Side-chain swaps in a minibinder against a TfoX/Sxy family protein

Target, a TfoX/Sxy family protein from Bacteroidota (possibly one domain of it): MAYDLNLANKVREYLTEATALEVQEKTMFGGIAFLVDGKMCVNVSGEHLMCRIDPKQADQLNKRSGVEPMVMRGRKLDGYCLVNFDGYKDKKDLEFWIDACLKFNHLAERSKKK

Starting binder, 78 residues: ERLSKDEVVRLVEDLLRARVPAGRSVKAVAVRKDGEWRIAALVYDRGPTPTFRLNFRIAEDEDVRARIREAIARARLR

In silico complex, binder last:
């Protein structure tokens, strides 16, 4: 599946502004994953933003506009929100989601390379 | 010196372009915030993710052009 290049550029731009930590980009899940400090932070796939967030905030975050169910092989993925265009179309909403990802990032376990 | 975002982007991209083989793409991201420039210099080789990335920050009251030239000149590009 292709991914939205404009969205990826906006994520890249905001991450450059928002964190001094190392940012890596890898192809994952049919899109571009942005890793911060060696940990998966946010992924752009199709027109969706896949946000790694604090699982303890999931109930509140799932109530926001534009969040879709994230199910993989019949299982719910804890700590992730799948956000469609309506959820990130305004700059402030995109920045909100990336900030939420960054807040969790220092607590997250490093991405496994197996 | 009062460089615009576009002038910073153009300078970084021109400097990258001068150092990479033909056929590679370059991209710069620049944001001015909290009295400094926050810059990413990116090089791509036919894929959707960069093969080289350099992030750096420069205080606005420094010689921003000289600092950019120095940062890119020191980079170990592939």
């Amino acid at each position: 599946m292709a991914y939205d290049l404009n969205l990826a550029n906006k994520v890249r731009e905001y991450l450059t502004e928002a964190t001094a930590l190392e940012v890596q980009e890898k192809t994952m899940f049919g899109g571009i994953a942005f890793l911060v400090d060696g940990k998966m932070c946010v992924n752009v796939s199709g027109e969706h933003l896949m946000c790694r967030i604090d699982p303890k905030q999931a109930d509140q975050l799932n109530k926001r506009s534009g969040v879709e169910p994230m199910v993989m092989r019949g299982r719910k993925l804890d700590g992730y929100c799948l956000v469609n265009f309506d959820g990130y179309k305004d700059k402030k909403d995109l920045e909100f989601w990336i900030d939420a990802c960054l807040k969790f990032n220092h607590l997250a376990e490093r991405s496994k390379k197996k | 010196e009062r460089l615009s975002k576009d002038e910073v982007v153009r300078l970084v991209e021109d400097l990258l372009r001068a150092r990479v083989p033909a056929g590679r793409s370059v991209k710069a991201v620049a944001v001015r915030k909290d009295g400094e420039w926050r810059i990413a210099a990116l090089v791509y080789d036919r894929g959707p993710t960069p093969t080289f990335r350099l992030n750096f920050r420069i205080a606005e009251d420094e010689d921003v052009r000289a600092r950019i030239r120095e940062a890119i000149a020191r980079a170990r590009l592939r």

The site on the target comprises a helix carrying Arg12, Glu13, Thr16 and Glu17, a loop around Ala20, and a strand from Val23 to Thr27, with Tyr3 and Ile32 nearby. The binder covers it with three strands and a loop. Its first two strands face the target helix, its third reaches the target strand and the Ala20 loop, and its loop residues 48 to 50 lie against target Tyr3, Glu25, Lys26 and Ile32.

All structures and effects on binding here are computed, and none has been tested experimentally. Each step makes swaps in the parent, the best design so far, and is compared with it.

Step 1, R53S + L54K, gives a much higher predicted affinity. On the binder's third strand, Arg53 forms a salt bridge with target Glu25 and a hydrogen bond to Thr16, but also sits close to the positive charge of target Arg12. Ser53 trades these for a hydrogen bond to the target's Val23 backbone. Relief of repulsion may explain the gain, although the swap at 54, which has no steady contact before or after, could contribute. This design becomes the parent.

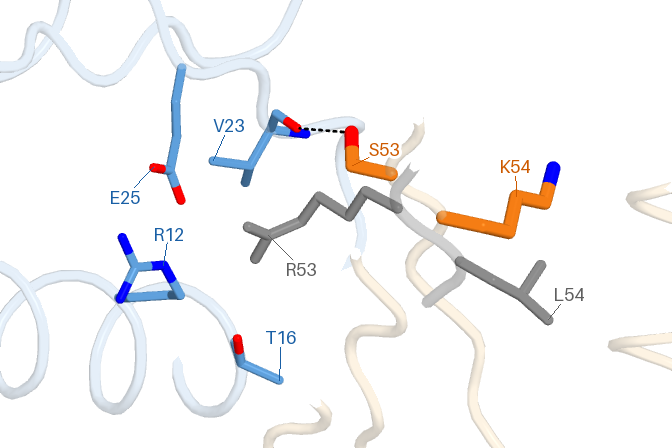
R53S + L54K near target Arg12, Thr16, Val23 and Glu25, with old side chains gray, new ones orange and target residues blue. Dashes in these pictures mark polar contacts in a single prediction; a bond that most other predictions lack is treated as absent in the text.

Step 2, P48M + N55S + A71R, is expected to be a weaker binder. Loop residue Pro48 rests against target Tyr3, Thr27 and Ile32, whereas Met48 makes a backbone hydrogen bond to Tyr3. Ser55, on the third strand, bonds to the target's Val23 backbone, but binder Ser53 loses its own bond there and binder Thr49 leaves target Glu25 and Lys26. Position 71, in the binder's second helix, stays clear of the interface. The losses appear to outweigh the gains, and the parent stays.

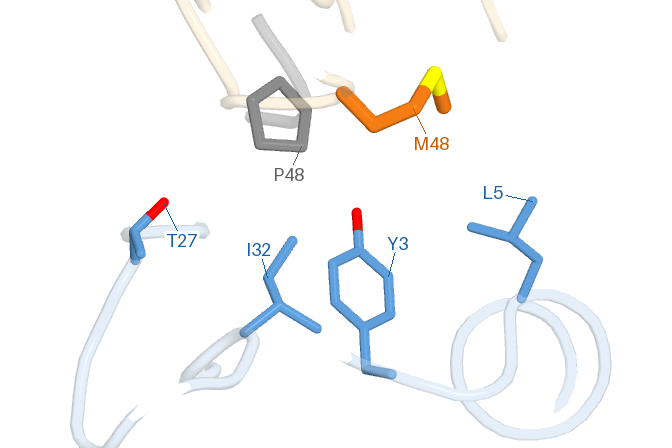
P48M with target Tyr3, Leu5, Thr27 and Ile32.

In step 3, K27L + V31A + L77V, predicted affinity falls sharply. On the parent's first strand, Lys27 lies near the like charge of target Arg12 and Val31 touches target Glu17, while binder Leu77 is off the interface. Removing a charge conflict looks attractive, but the variant cannot be placed reliably on the target, so no contacts explain the drop. The swaps are discarded.

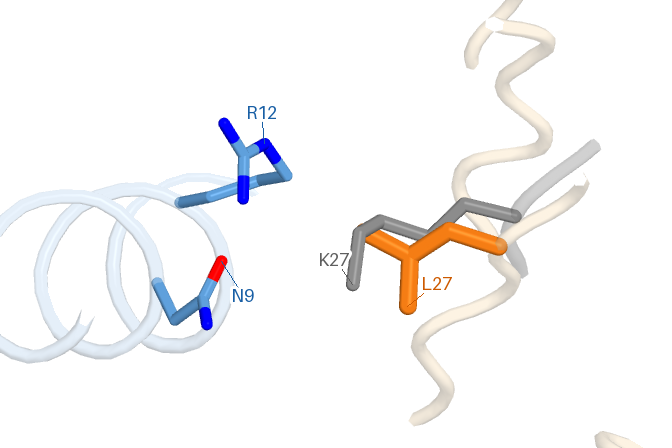
K27L beside target Asn9 and Arg12.

Step 4, N55S + R67E, also has a much lower predicted affinity. Binder Asn55 only grazes target Leu21 and Val23, and Ser55 finds no lasting contact here. Position 67, in the second helix, has none in either form. As in step 2, binder Ser53 loses its bond to the target backbone and binder Thr49 loses its packing, this time gaining a bond to target Thr27. A looser hold on the target strand is a plausible cause. Neither swap is kept.

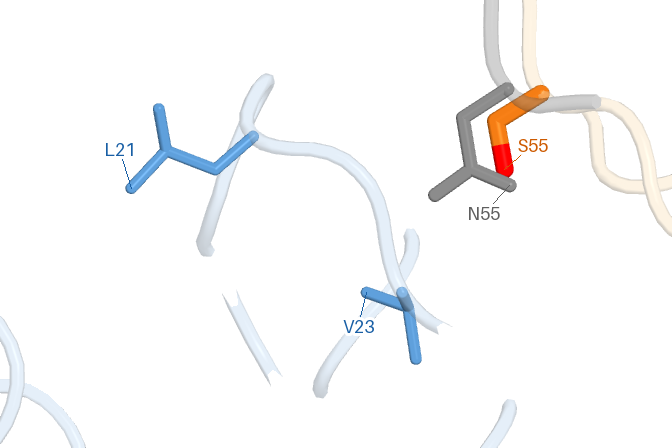
N55S beside target Leu21 and Val23.

Step 5, K27L + V31A + A40L, is expected to bind much more weakly. Leu27 lies against target Arg12, Ala31 still reaches target Glu17, and Leu40, on the second strand, adds target Arg12 to alanine's contact with Thr16. Elsewhere, the salt bridge from binder Lys33 to target Glu17 disappears, and the binder loop loses contact with target Ile32 and Glu25. The added nonpolar surface apparently fails to compensate, and the parent is retained.

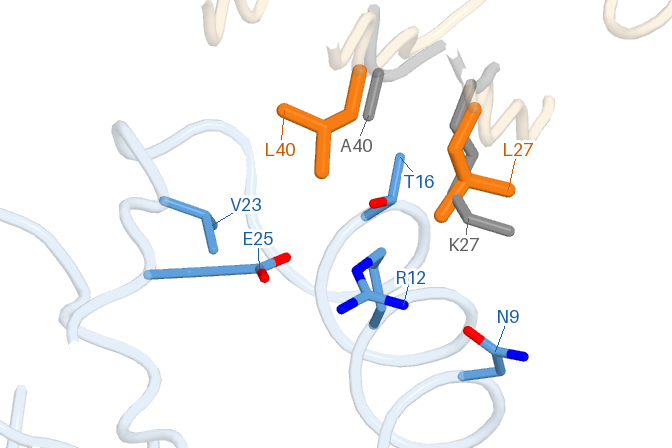
A40L + K27L among target Asn9, Arg12, Thr16, Val23 and Glu25.

With L42N + N55S in step 6, predicted affinity is higher. On the second strand, Leu42 leans on target Arg12, whereas Asn42 only brushes Arg12 and Glu25. The binder shifts, and its Ser55 now sits against target Val23 and bonds to that residue's backbone. Binder Tyr44 gains a hydrogen bond to target Arg12, and Lys27's charge conflict with that arginine disappears. Since N55S also appears in two losing variants, its value may depend on a polar residue at 42 or on the shifted pose. Both swaps carry forward.

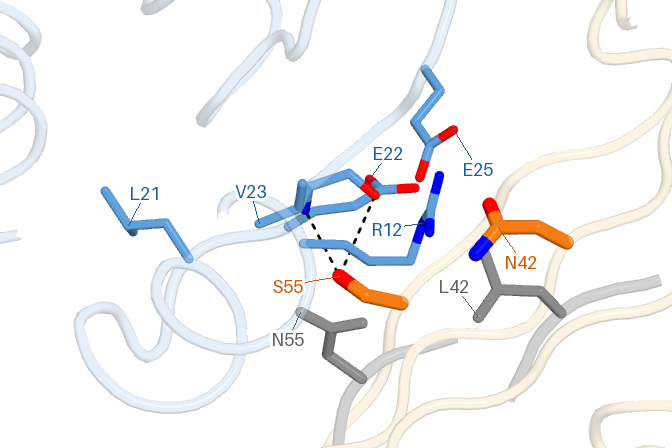
N55S + L42N with target Arg12, Leu21, Glu22, Val23 and Glu25.

Step 7, P48L + P50I, lowers predicted affinity. Leu48 keeps the backbone bond to target Tyr3 and the contact with Leu5, but loses proline's packing against Tyr3. Ile50 retains target Glu25, Lys26 and Ile32 and adds a backbone bond to Thr27. Target Glu25 exchanges a bond with binder Tyr44 for one with Asn42. The contacts give no clear verdict, though removing two prolines may cost the loop useful rigidity. The parent stands.

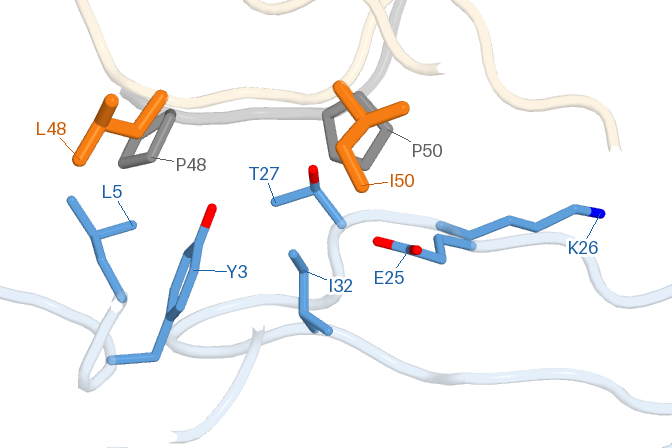
P50I + P48L with target Tyr3, Leu5, Glu25, Lys26, Thr27 and Ile32.

Step 8, K27N + K33R + S53A, is expected to be a far weaker binder. In the parent, Lys27 lies along target Arg12, Lys33 bonds to the backbone of target Glu17, and Ser53 now bonds to the backbone of target Glu25. Alanine has no hydroxyl to offer, which may matter, but the modeled complex is too uncertain to separate the three swaps. All are dropped.

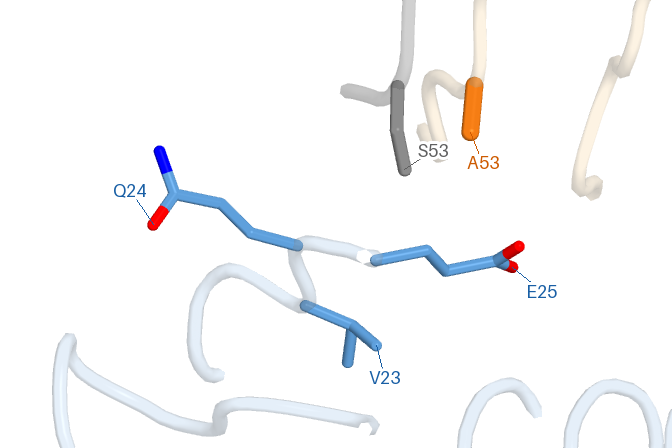
S53A next to target Val23, Gln24 and Glu25.

For step 9, K27L + A40L, predicted affinity is much lower. The swaps remove the binder lysine lying against target Arg12 and enlarge an alanine that scarcely reaches target Thr16. No dependable arrangement emerges, so the new contacts are unknown. As in step 5, the two leucines arrive together and neither can be blamed alone. The parent is unchanged.

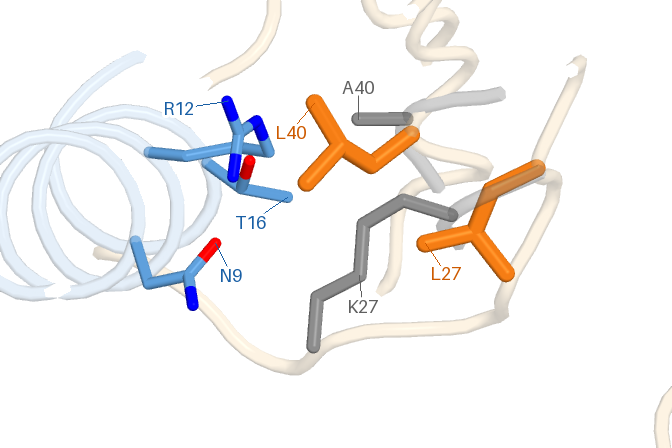
K27L + A40L laid onto the parent's pose, with target Asn9, Arg12 and Thr16.

Step 10, I39A + Y44P, brings a large fall in predicted affinity. Both positions are on the binder's second strand. Residue 39 skims target Thr16 either way, but Tyr44 hydrogen bonds to both target Arg12 and Glu25, and Pro44 holds neither. The binder shifts, and its Pro48 loses target Tyr3. Proline lacks both the hydroxyl and a backbone NH, so it may disturb the strand as well as remove the bridge. The variant is set aside.

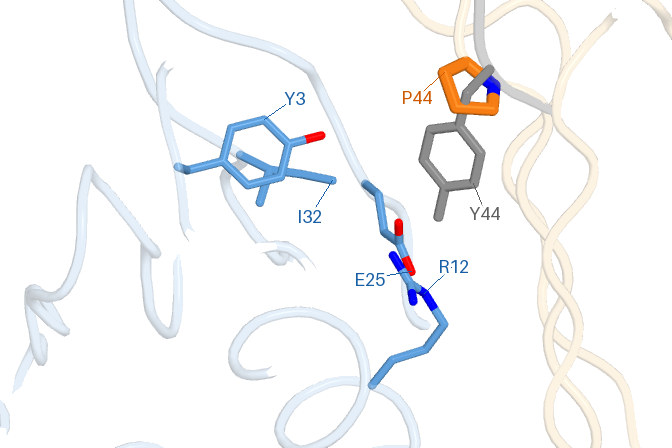
Y44P with target Tyr3, Arg12, Glu25 and Ile32.

Step 11, P50K + R57W, is predicted to bind far more weakly. The parent's Pro50 nestles against target Glu25, Lys26 and Ile32, and its Arg57, on the third strand, touches target Ala20 and bonds to its backbone. Lysine could bring a like charge near target Lys26, and tryptophan might fit poorly at Ala20, but without a trustworthy model these remain guesses. Neither is adopted.

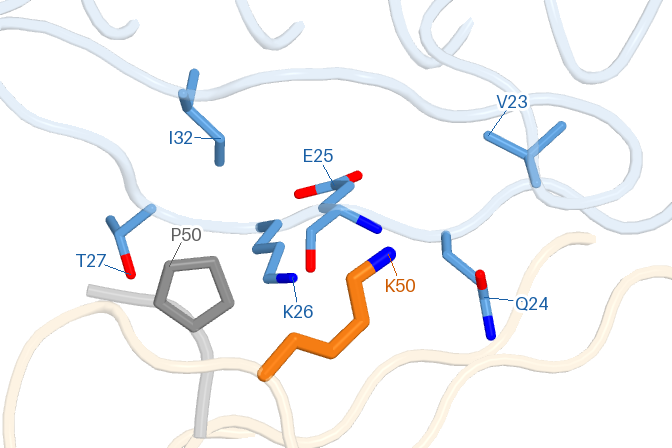
P50K beside target Val23 through Thr27 and Ile32.

In step 12, K27H + R38V, predicted affinity again drops steeply. Binder Lys27 contacts target Arg12, and binder Arg38 reaches from the second strand to touch target Ala20 and bond to the Glu17 backbone. Valine is much shorter and its side chain cannot make that bond. The variant's placement is unresolved, so the cost of each swap is unknown, and the parent remains.

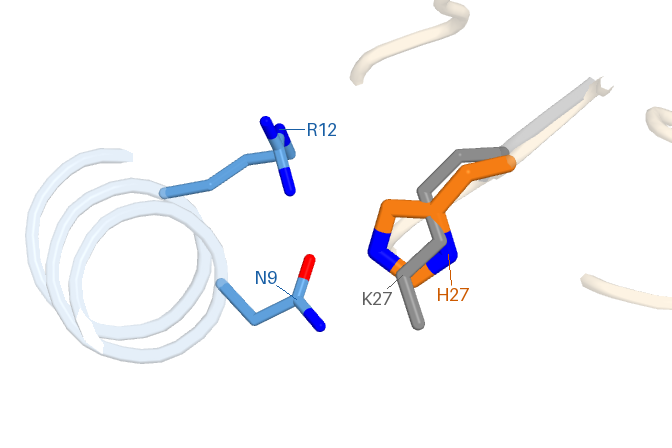
K27H laid onto the parent's pose, with target Asn9 and Arg12.

Step 13, V31A + A40L + P48M, is expected to be a stronger binder. Where Ala40 hardly meets target Thr16, Leu40 fits against target Arg12 and Val23. Ala31 keeps the contact with target Glu17, and Met48 keeps those with target Tyr3 and Leu5. Hydrogen bonds form from binder Lys27 to target Asn9 and from binder Asn42 to target Glu25, while binder Lys33 and Arg57 lose their bonds to the target backbone. Filling space between the target's helix and strand plausibly helps, though no swap is isolated. A40L also appears in steps 5 and 9, which casts suspicion on its partner there, K27L. This design becomes the parent.

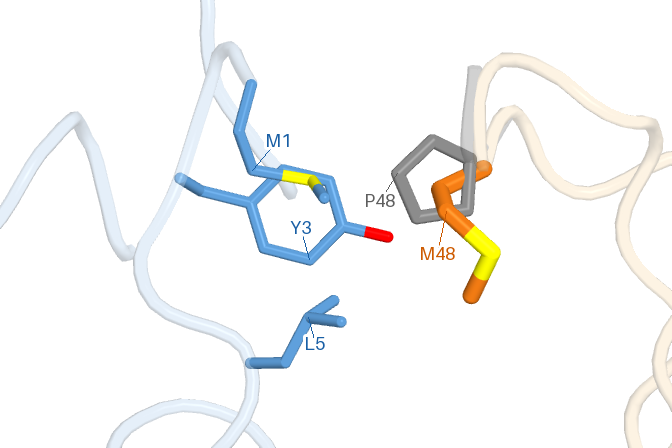
P48M with target Met1, Tyr3 and Leu5.

Step 14, L40H + S53L + R57K, has a much lower predicted affinity. The more polar His40 touches target Thr16 and Val23 but gives up Arg12. Leu53 still meets target Glu25, yet loses serine's bond to its backbone and the contact with Gln24. Lys57 gains a bond to the backbone of target Ala20, apparently too little to offset these losses and that of binder Lys27's bond to target Asn9. The parent is kept.

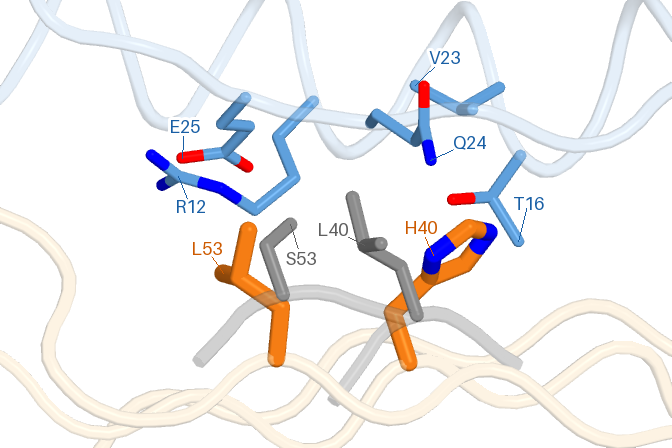
L40H + S53L with target Arg12, Thr16, Val23, Gln24 and Glu25.

Step 15, K27F + S55N, is expected to be a much weaker binder. Phe27 still lies against target Arg12 but cannot bond to Asn9. Asn55 keeps serine's contacts with target Val23 and adds others with Leu21 and Glu22, while binder Met48 loses its packing against target Tyr3 and Leu5. Extra contacts at one spot seem to be outweighed by losses elsewhere, and the swaps are dropped.

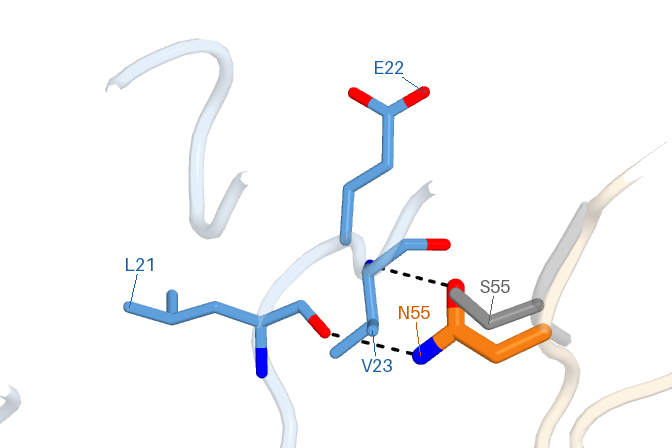
S55N beside target Leu21, Glu22 and Val23.

With V29E + S53N in step 16, predicted affinity is far lower. Val29, on the binder's first strand, sits against target Arg12, Glu13 and Thr16. A glutamate there might be partly buried beside the like charge of Glu13, and Asn53 may be too large to reproduce serine's bond to the target strand. The model gives no reliable complex in which to check either idea. The parent stays.

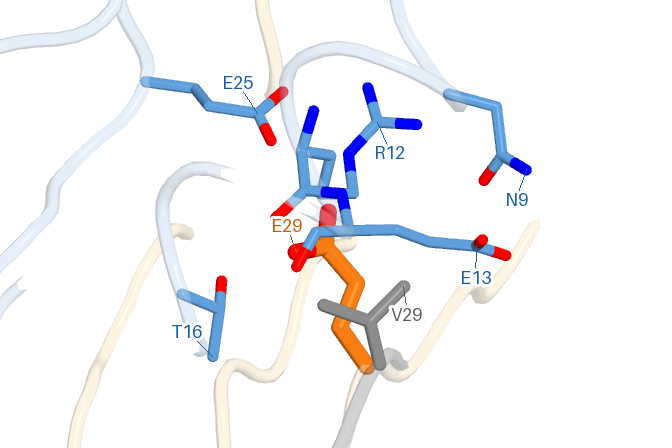
V29E laid onto the parent's pose, with target Asn9, Arg12, Glu13, Thr16 and Glu25.

Step 17, K27E + L40V, greatly reduces predicted affinity. Glu27 might in principle pair with target Arg12, but it replaces the lysine that bonds to target Asn9. Val40 has less reach than leucine toward target Arg12 and Val23. The binder's position is again uncertain, leaving the cause open, and neither swap carries forward.

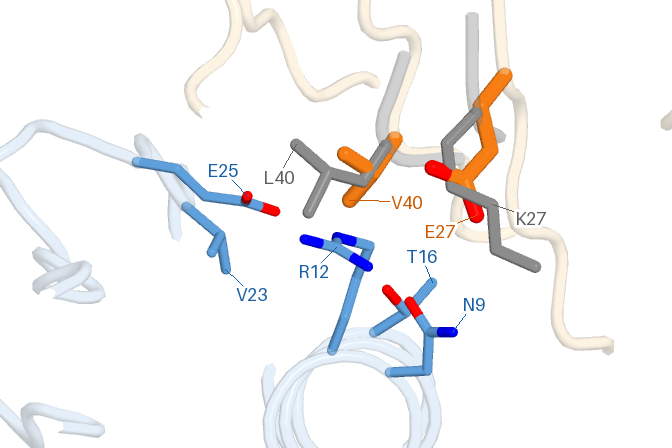
L40V + K27E among target Asn9, Arg12, Thr16, Val23 and Glu25.

Step 18, A31V + L40W + M48Y, is expected to bind much more weakly. Trp40 extends leucine's contacts to target Leu15, Gln24, Glu25 and Phe34, and Val31 adds target Thr16. However, Tyr48 loses methionine's packing against target Tyr3, and the bonds from binder Lys27 and Asn42 to target Asn9 and Glu25 disappear. The added bulk may pry neighboring polar pairs apart. The parent is retained.

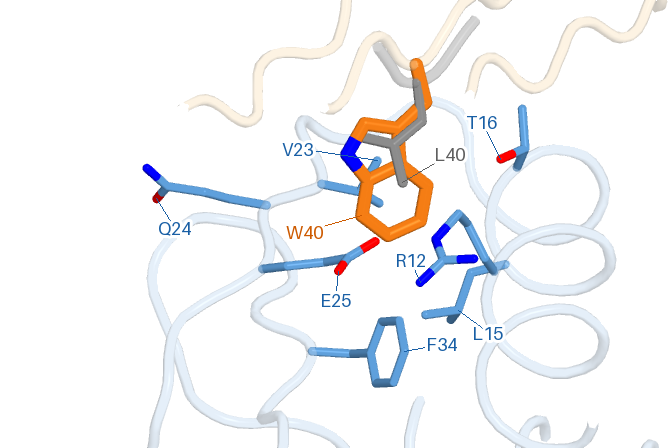
L40W with target Arg12, Leu15, Thr16, Val23, Gln24, Glu25 and Phe34.

The best design overall comes from step 13 and carries V31A + A40L + L42N + P48M + R53S + L54K + N55S. Its modeled interface is confident, and its predicted affinity is much higher than that of the starting binder.

Final binder: ERLSKDEVVRLVEDLLRARVPAGRSVKAVAARKDGEWRILANVYDRGMTPTFSKSFRIAEDEDVRARIREAIARARLR

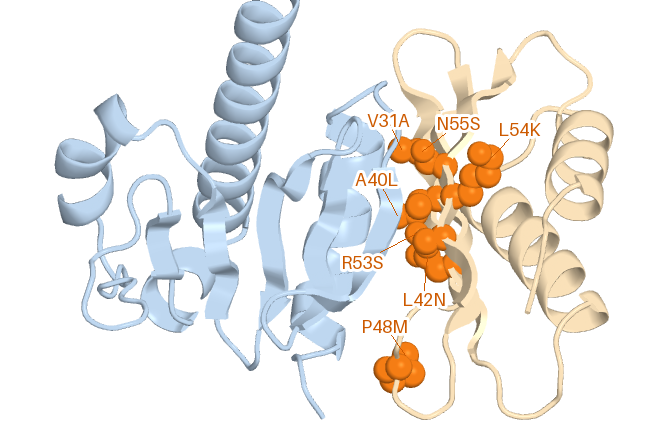
The final complex, with the target pale blue, the binder pale orange and side chains that differ from the start as orange spheres.

Against the target helix, the predictions favor modest nonpolar side chains on the binder: Val29 over Arg12, Glu13 and Thr16, Ala31 at Glu17, and Leu40 spanning Arg12 and the strand's Val23. Long basic residues flank them, with binder Lys27 bonding to target Asn9, Arg38 bonding to the target's Glu17 backbone, and Arg57 resting on target Ala20.

Along the target strand, they favor serines at binder positions 53 and 55, which bond to the backbone of Glu25 and Val23. Neutral polar groups serve the target's charged side chains, with binder Asn42 bonding to Glu25 and Tyr44 bridging Glu25 and Arg12. In the binder loop, Met48 covers target Tyr3 and Leu5, and Pro50 covers target Glu25 and Ile32.

The predictions argue against replacing binder Lys27, since every variant that does so fares much worse. They also disfavor a charge at 29, an aromatic ring at 40, proline at 44, the loss of Pro50, and a large side chain at 53, including an arginine close to target Arg12. Each of these lessons is inferred from swaps made in combination.